# Shaping a nanobody against a GreA/GreB N-terminal domain protein

Target sequence: MTTILTVEGVKKIKEELEYVISSKLLEVEQRLELIRKHGGDIKDATEERDFYKGRIPYLENMLATAKIVGRE

Starting nanobody: QVQLVESGGGLVQTGDSLRLSCAASGRTFSILALGWFRQAPGKERELVAAIRRSAGSAYYADFAKGRFTISRDNAKNMLYLRMSSLKPEDTAVYYCAALVQSYTGGDPQYKLYWGQGTQVTVSS

The predicted pose of the binder on its target:
């Protein structure tokens, strides 16, 4: 499946991928580590981690199948 | 398995600059992202800045934007944080972290590896 993107669209997907990896996944993995160490309900953090874990291949597939269109 | 060693912390005055370094070793090819967290006394550890190991933009927490710069040297497996215009509220232990991706059993897994931390103290 080909994803049709502009240069701006590619930039926005790359920015979201950076945000998911470099902010959200790092932060939630840190919270999981604290819960494992001190105890507590791990369910919400696990669901959040699974959401971001699934989003990475989704965004990567959009970039890998992108056909870039635009003016210049 | 990844090992991280921070350096560059110390006591500085308000307005000073400081550069933190982090050396990564071990299975560094599995690192997906590198980042800096900090923990002030009585507070939870918070993300400061992070950058993907591959090409990409860095992410900064709001308090770090315009004052801190994260950078990396993949050939040397080094991560840096240049901090400028330091304030007393930046006083904390700064930790280097690596988010490692692996495919044990065919499924992707994520694990954080941490350095031991380096103290940054900013006096008024």

The target is a transcription elongation factor GreA/GreB N-terminal domain-containing protein, possibly just one domain of it. The site is helical and comprises target Glu18, Tyr19, Ile21, Ser22, Ser23, Leu25, Leu26, Glu27, Glu29, Gln30, Glu33, Leu34, Lys37, Lys53 and Ile56.

All structures and binding effects here are computed predictions, not laboratory measurements. Residues are numbered sequentially along each chain, not by an antibody scheme. Each candidate makes substitutions in the parent, the best nanobody so far, and is compared with it.

## Arg52Gln, Ala55Thr and Ser102Thr

Binder Arg52 and Ala55 lie in CDR2, and Ser102 in CDR3. The starting parent has no reliable placement on the target, so their contacts are unknown. Are Arg52Gln, Ala55Thr and Ser102Thr likely to improve, impair or maintain binding?

They likely impair it. The candidate cannot be placed reliably either, leaving no contacts to explain the result.

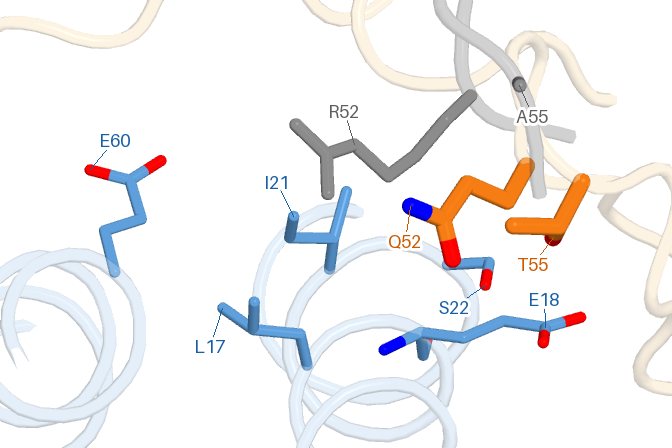
Arg52Gln and Ala55Thr with target Glu18, Ile21 and Ser22; in the close-ups, old side chains are gray, new ones orange and target residues blue. Throughout, dashed lines are the polar contacts of just the one model drawn; the discussion ignores those that don't recur across predictions.

## Pro108Leu and Leu112Glu

Pro108Leu removes a backbone constraint in CDR3, and Leu112Glu adds a negative charge to the same loop. Neither old residue has a known partner. Does predicted binding go down?

Yes, it goes down. The binding geometry remains uncertain, and the effects of the two substitutions cannot be separated.

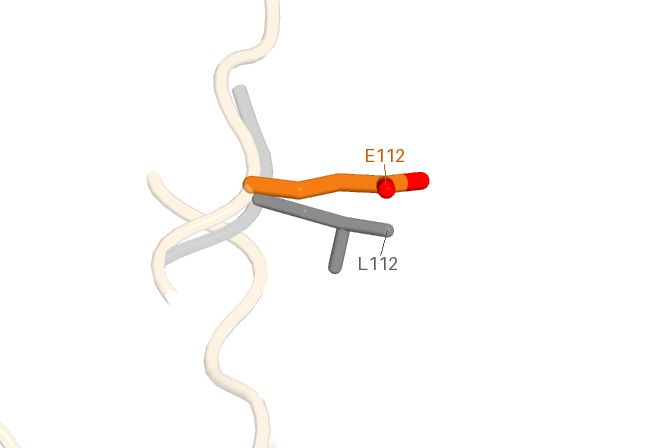
Leu112Glu, with the old binder laid onto the new pose and no target residue close enough to draw.

## Ala50Met, Gly56Leu and Tyr110Phe

Ala50Met and Gly56Leu add hydrophobic bulk to CDR2, while Tyr110Phe removes a hydroxyl from CDR3. The parent still offers no dependable contacts. Is this set predicted to be beneficial, detrimental or neutral?

It is predicted to be detrimental. The added bulk brings no settled arrangement on the target, and the cause of the decline is unclear.

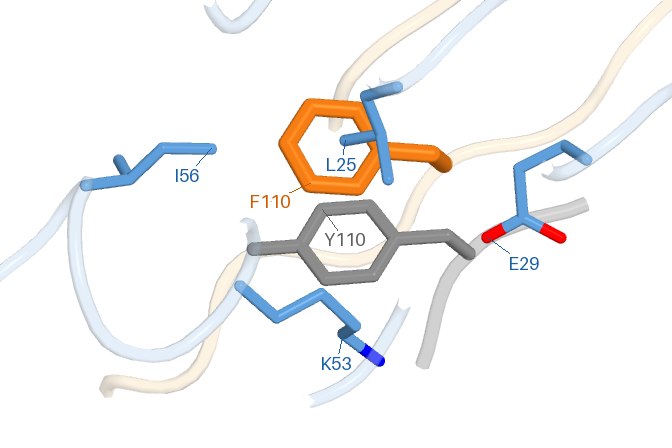
Tyr110Phe with target Leu25, Glu29, Lys53 and Ile56.

## Leu32Tyr and Leu99Phe

Two leucines with undetermined contacts, one in CDR1 and one in CDR3, become aromatic. Does modelled binding survive Leu32Tyr and Leu99Phe intact?

No, it weakens. Rings are bulkier and less adaptable than leucine, but without a trustworthy complex, poor fit is only a guess.

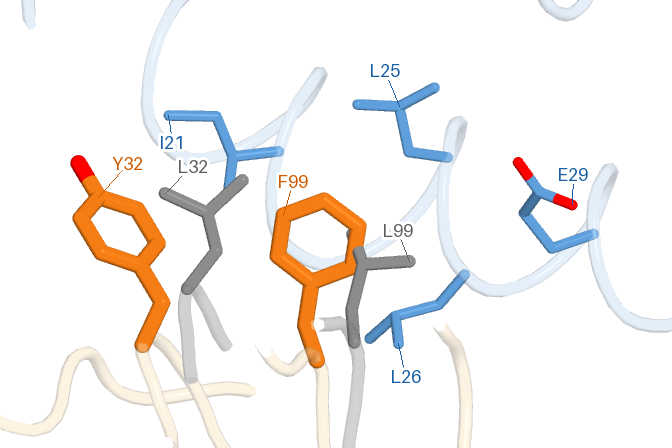
Leu99Phe and Leu32Tyr with target Ile21, Leu25, Leu26 and Glu29.

## Leu32Tyr and Ala55Thr

This candidate pairs Leu32Tyr in CDR1 with Ala55Thr in CDR2, again at positions with no established partners. Is it expected to be a weaker binder?

Yes, a weaker one is expected, and its placement is unresolved. Neither substitution has yet been tried alone, so neither can take the blame.

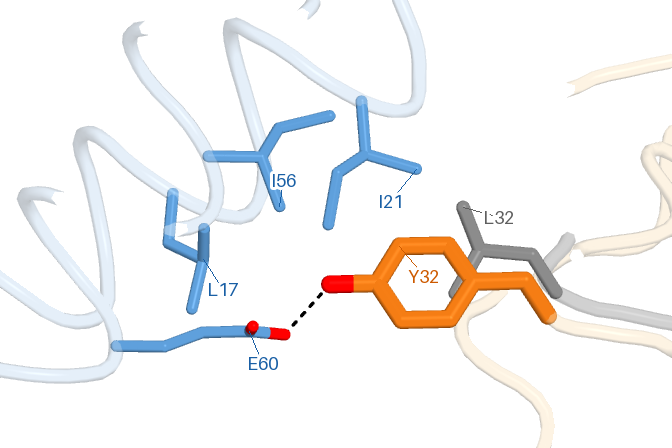
Leu32Tyr with target Leu17, Ile21, Ile56 and Glu60.

## Arg52Met, Ser57Asn and Leu112Gly

In CDR2, Arg52Met removes a positive charge and Ser57Asn introduces an amide. In CDR3, Leu112Gly removes a side chain. What the old residues touch is unknown. Is this candidate predicted to bind more tightly than the parent?

Yes, tighter binding is predicted, and a credible complex emerges. Binder Met52 rests against target Glu18, Ile21 and Ser22, Asn57 makes a backbone hydrogen bond with target Glu18, and Gly112 only grazes target Glu29.

Flexible, nonpolar methionine plausibly suits Ile21 and the carbon portions of its neighbours, though the gain belongs to the trio. All three substitutions are carried forward.

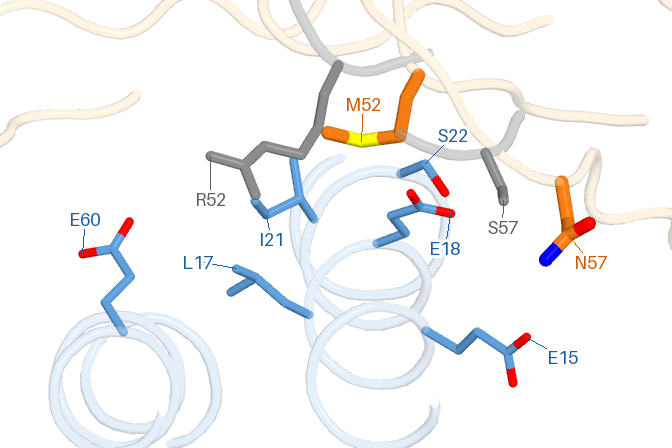
Arg52Met and Ser57Asn with target Glu18, Ile21 and Ser22.

## Leu34Lys, Gly35Phe and Pro108Arg

In the new parent, binder Leu34 and Gly35 of CDR1 lightly touch target Leu26, and Pro108 of CDR3 brushes target Lys53. Are Leu34Lys, Gly35Phe and Pro108Arg likely to improve, impair or maintain binding?

They likely impair it severely, and the complex loses its defined arrangement. Positions 34 and 35 usually sit in or beside a nanobody's core, where a charge or a large ring may be disruptive. Arg108 could also repel target Lys53. Any of these might contribute.

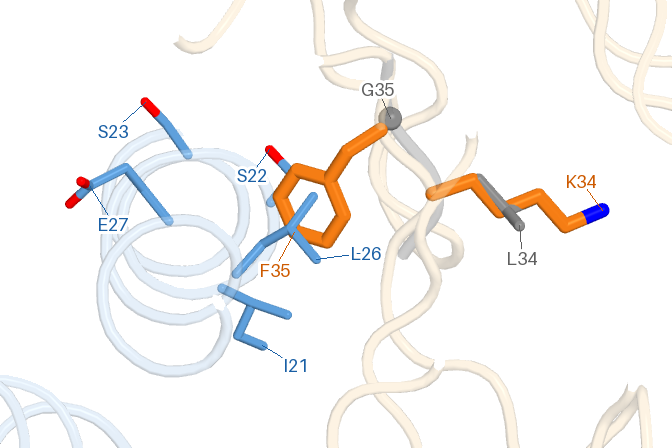
Gly35Phe and Leu34Lys, laid onto the earlier design's pose, with target Ser22, Ser23, Leu26 and Glu27.

## Tyr59His and Leu99Ile

Binder Tyr59 in CDR2 lies against target Tyr19 and Ser23. Binder Leu99 in CDR3 nestles against target Leu25, Leu26 and Glu29. After Tyr59His and Leu99Ile, does predicted binding drop?

Yes, it drops, and the candidate has no dependable placement. Isoleucine branches closer to the backbone and may fit the target's leucine pair less well, but the histidine could equally be responsible.

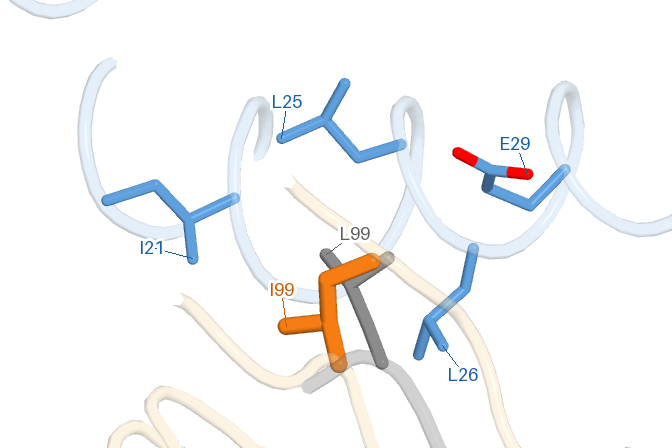
Leu99Ile with target Ile21, Leu25, Leu26 and Glu29.

## Ala33Val

Binder Ala33 in CDR1 sits against target Ser22, and valine adds two methyl groups. Is Ala33Val predicted to be beneficial, detrimental or neutral?

The prediction is detrimental, with the docking geometry again uncertain. This substitution stands alone, so the decline is its own. The nanobody probably approaches the helix too closely here to accommodate a branched side chain.

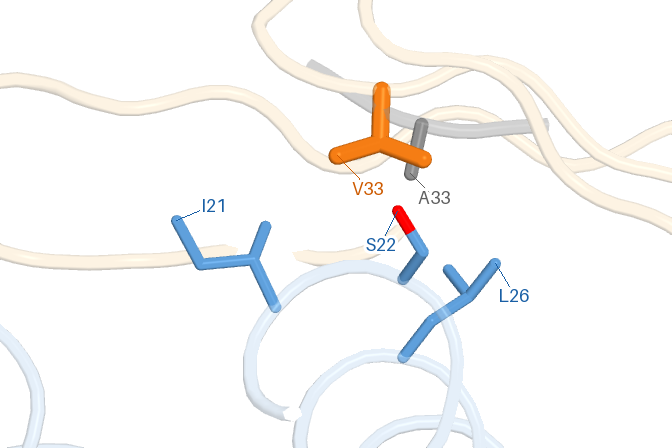
Ala33Val with target Ile21, Ser22 and Leu26.

## Gly56Arg and Tyr59Gln

In CDR2, Gly56 skims target Glu18, while Tyr59 contacts target Tyr19 and Ser23. Does modelled binding survive Gly56Arg and Tyr59Gln intact?

No, it weakens. Arg56 finds no lasting partner, despite the acidic residue nearby. Gln59 keeps the contact with Tyr19 but not Ser23, and binder Met52 loses its packing against target Ser22. Together, the substitutions seem to loosen the fit of CDR2 without adding anything in return.

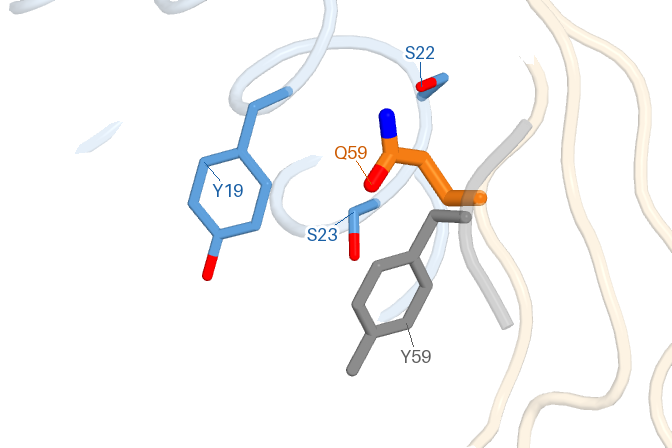
Tyr59Gln with target Tyr19, Ser22 and Ser23.

## Ala50Gly and Tyr59Asn

Binder Ala50 in CDR2 presses on target Ser22, with Tyr59 beside target Tyr19 and Ser23. Are Ala50Gly and Tyr59Asn expected to make a weaker binder?

No, a much stronger one is expected. Gly50 now only brushes Ser22, while Asn59 retains the packing on Tyr19 and forms a hydrogen bond to Ser22.

Removing the methyl may make room for the helix, and asparagine's short amide seems to reach the serine in a way the longer glutamine does not. Their separate contributions are unknown, and both pass into the new parent.

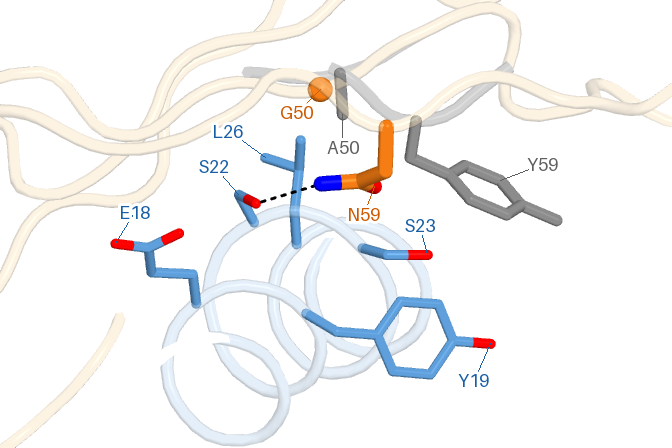
Tyr59Asn and Ala50Gly with target Tyr19, Ser22, Ser23 and Leu26.

## Ala55Thr

Binder Ala55 in CDR2 makes only glancing contact with target Glu18. Is the Ala55Thr candidate predicted to bind more tightly than the parent?

Yes, it is predicted to bind more tightly. Thr55 both packs against Glu18 and hydrogen-bonds to it. Binder Asn57 also trades its backbone hydrogen bond for a side-chain one and now packs against the same glutamate.

Threonine offers a hydroxyl for the carboxylate and a methyl for packing, which probably explains the gain. It also appears in two earlier candidates with weaker predicted binding, but those carry other substitutions and lack a settled interface, so context seems to matter. Thr55 joins the parent.

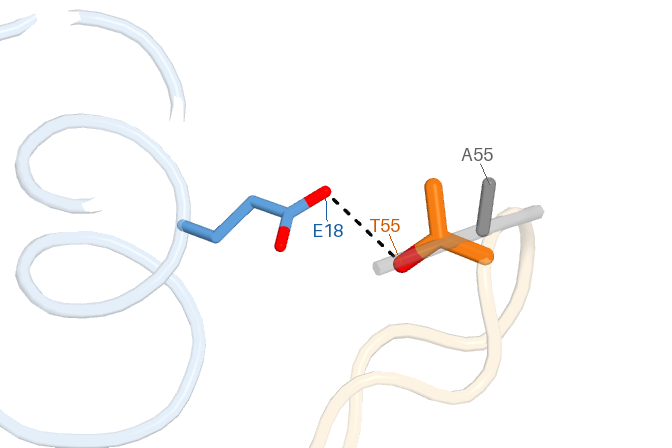
Ala55Thr with target Glu18.

## Leu34Tyr, Gly50Ser and Asn59Pro

Binder Leu34 in CDR1 grazes target Leu26. In CDR2, Gly50 lightly touches target Ser22 and Leu26, and Asn59 packs on Tyr19 and hydrogen-bonds to Ser22. Are Leu34Tyr, Gly50Ser and Asn59Pro likely to improve, impair or maintain binding?

They likely impair it. Tyr34 still only grazes Leu26. Ser50 packs against Ser22 and hydrogen-bonds to its backbone, but Pro59 merely brushes Ser22 and Ser23. Farther away, binder Trp114 loses its packing on target Glu33. The new hydrogen bond apparently cannot offset the losses, which include both of asparagine's interactions.

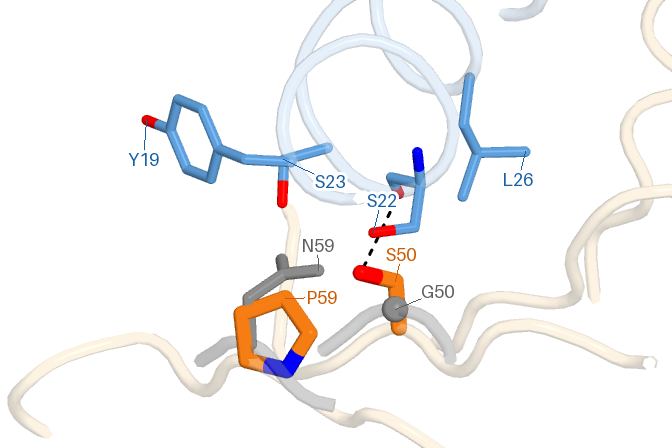
Asn59Pro and Gly50Ser with target Tyr19, Ser22, Ser23 and Leu26.

## Tyr103Phe and Thr104Ile

Binder Tyr103 and Thr104 lie in CDR3 and have no persistent contact with the target. Tyr103Phe and Thr104Ile remove a hydroxyl from each. Does predicted binding go down?

No, it stays about level. Neither new residue engages the target, so the extra hydrophobicity presumably has nothing to act on. The parent is retained.

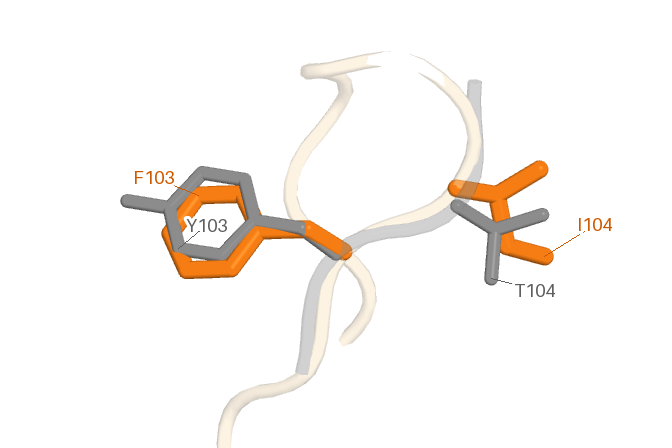
Tyr103Phe and Thr104Ile, with no target residue near enough to draw.

## Met52Arg, Asn59Tyr and Gly112Leu

These substitutions restore three starting residues. In CDR2, Met52 lies against target Glu18, Ile21 and Ser22, and Asn59 engages Tyr19 and Ser22. In CDR3, Gly112 skims target Glu29, Gln30 and Glu33. Is the set predicted to be beneficial, detrimental or neutral?

It is predicted to be detrimental, although the new contacts look attractive. Arg52 forms a salt bridge with Glu18 and packs on Ile21. Tyr59 covers Tyr19, Ser22 and Ser23 without the hydrogen bond, and Leu112 lies against Glu29 and Gln30.

Other contacts shift too. Binder Ala33 moves from target Ser22 to Leu26, and binder Leu47 and Pro108 gain packing on target Glu27 and Lys53, respectively. Binder Phe37 loses target Glu27, and binder Arg45 loses target Leu34. The larger side chains may seat the whole nanobody less favorably, a cost that a salt bridge need not repay.

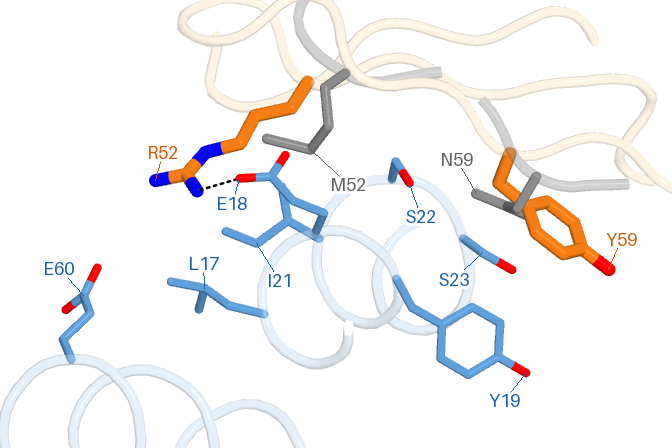
Met52Arg and Asn59Tyr with target Glu18, Tyr19, Ile21, Ser22 and Ser23.

## Tyr113Ser

Binder Tyr113 in CDR3 makes a backbone hydrogen bond with target Gln30. Does modelled binding survive Tyr113Ser intact?

Yes, it is essentially intact. Ser113 only brushes Gln30, suggesting that neither the ring nor that hydrogen bond is essential. With no clear gain, the parent keeps its tyrosine.

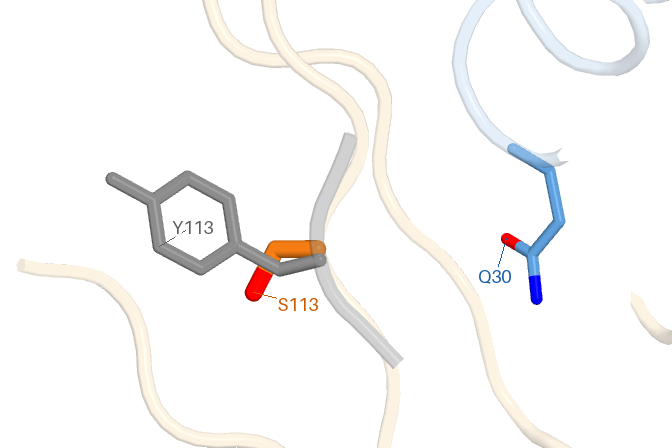
Tyr113Ser with target Gln30.

## The resulting nanobody

The best design overall carries Ala50Gly, Arg52Met, Ala55Thr, Ser57Asn, Tyr59Asn and Leu112Gly. It has a confidently modelled interface and is predicted to bind far better than the starting nanobody.

Final sequence: QVQLVESGGGLVQTGDSLRLSCAASGRTFSILALGWFRQAPGKERELVAGIMRSTGNANYADFAKGRFTISRDNAKNMLYLRMSSLKPEDTAVYYCAALVQSYTGGDPQYKGYWGQGTQVTVSS

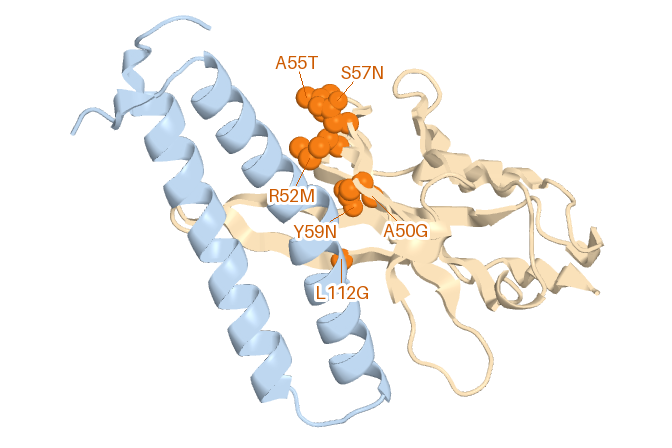
The whole final complex, with the target pale blue, the binder pale orange and side chains that differ from the start as orange spheres.

## What this target wants from a binder

The predictions favor a compact CDR2 with uncharged side chains around target Glu18 to Ser22. Binder Thr55 and Asn57 hydrogen-bond to Glu18, Met52 supplies nonpolar packing on Ile21, and Asn59 meets Tyr19 and Ser22. Small residues are preferred close to the helix: alanine at 33 and glycine at 50 and 112. Of these choices, only Thr55 and Ala33 are supported by single substitutions.

Hydrophobic and aromatic side chains carry much of the remaining modelled interface. Binder Leu32 meets target Ile21, Leu99 meets Leu25 and Leu26, and Tyr110 spans Leu25, Glu29, Lys53 and Ile56. Binder Lys111 adds a salt bridge to target Glu33. The framework contributes too, with Phe37 on target Leu26, Glu27 and Gln30, Leu47 on Ser23, and Arg45 and Trp114 on target Leu34.

The predictions discourage branching at binder position 33 and, less certainly, charge or bulk at 34 and 35 and arginine at 52 or 56. The substitutions tried at 103, 104 and 113 make little difference. Overall, they favor a close fit with short, well-placed hydrogen-bonding side chains over added bulk or charge.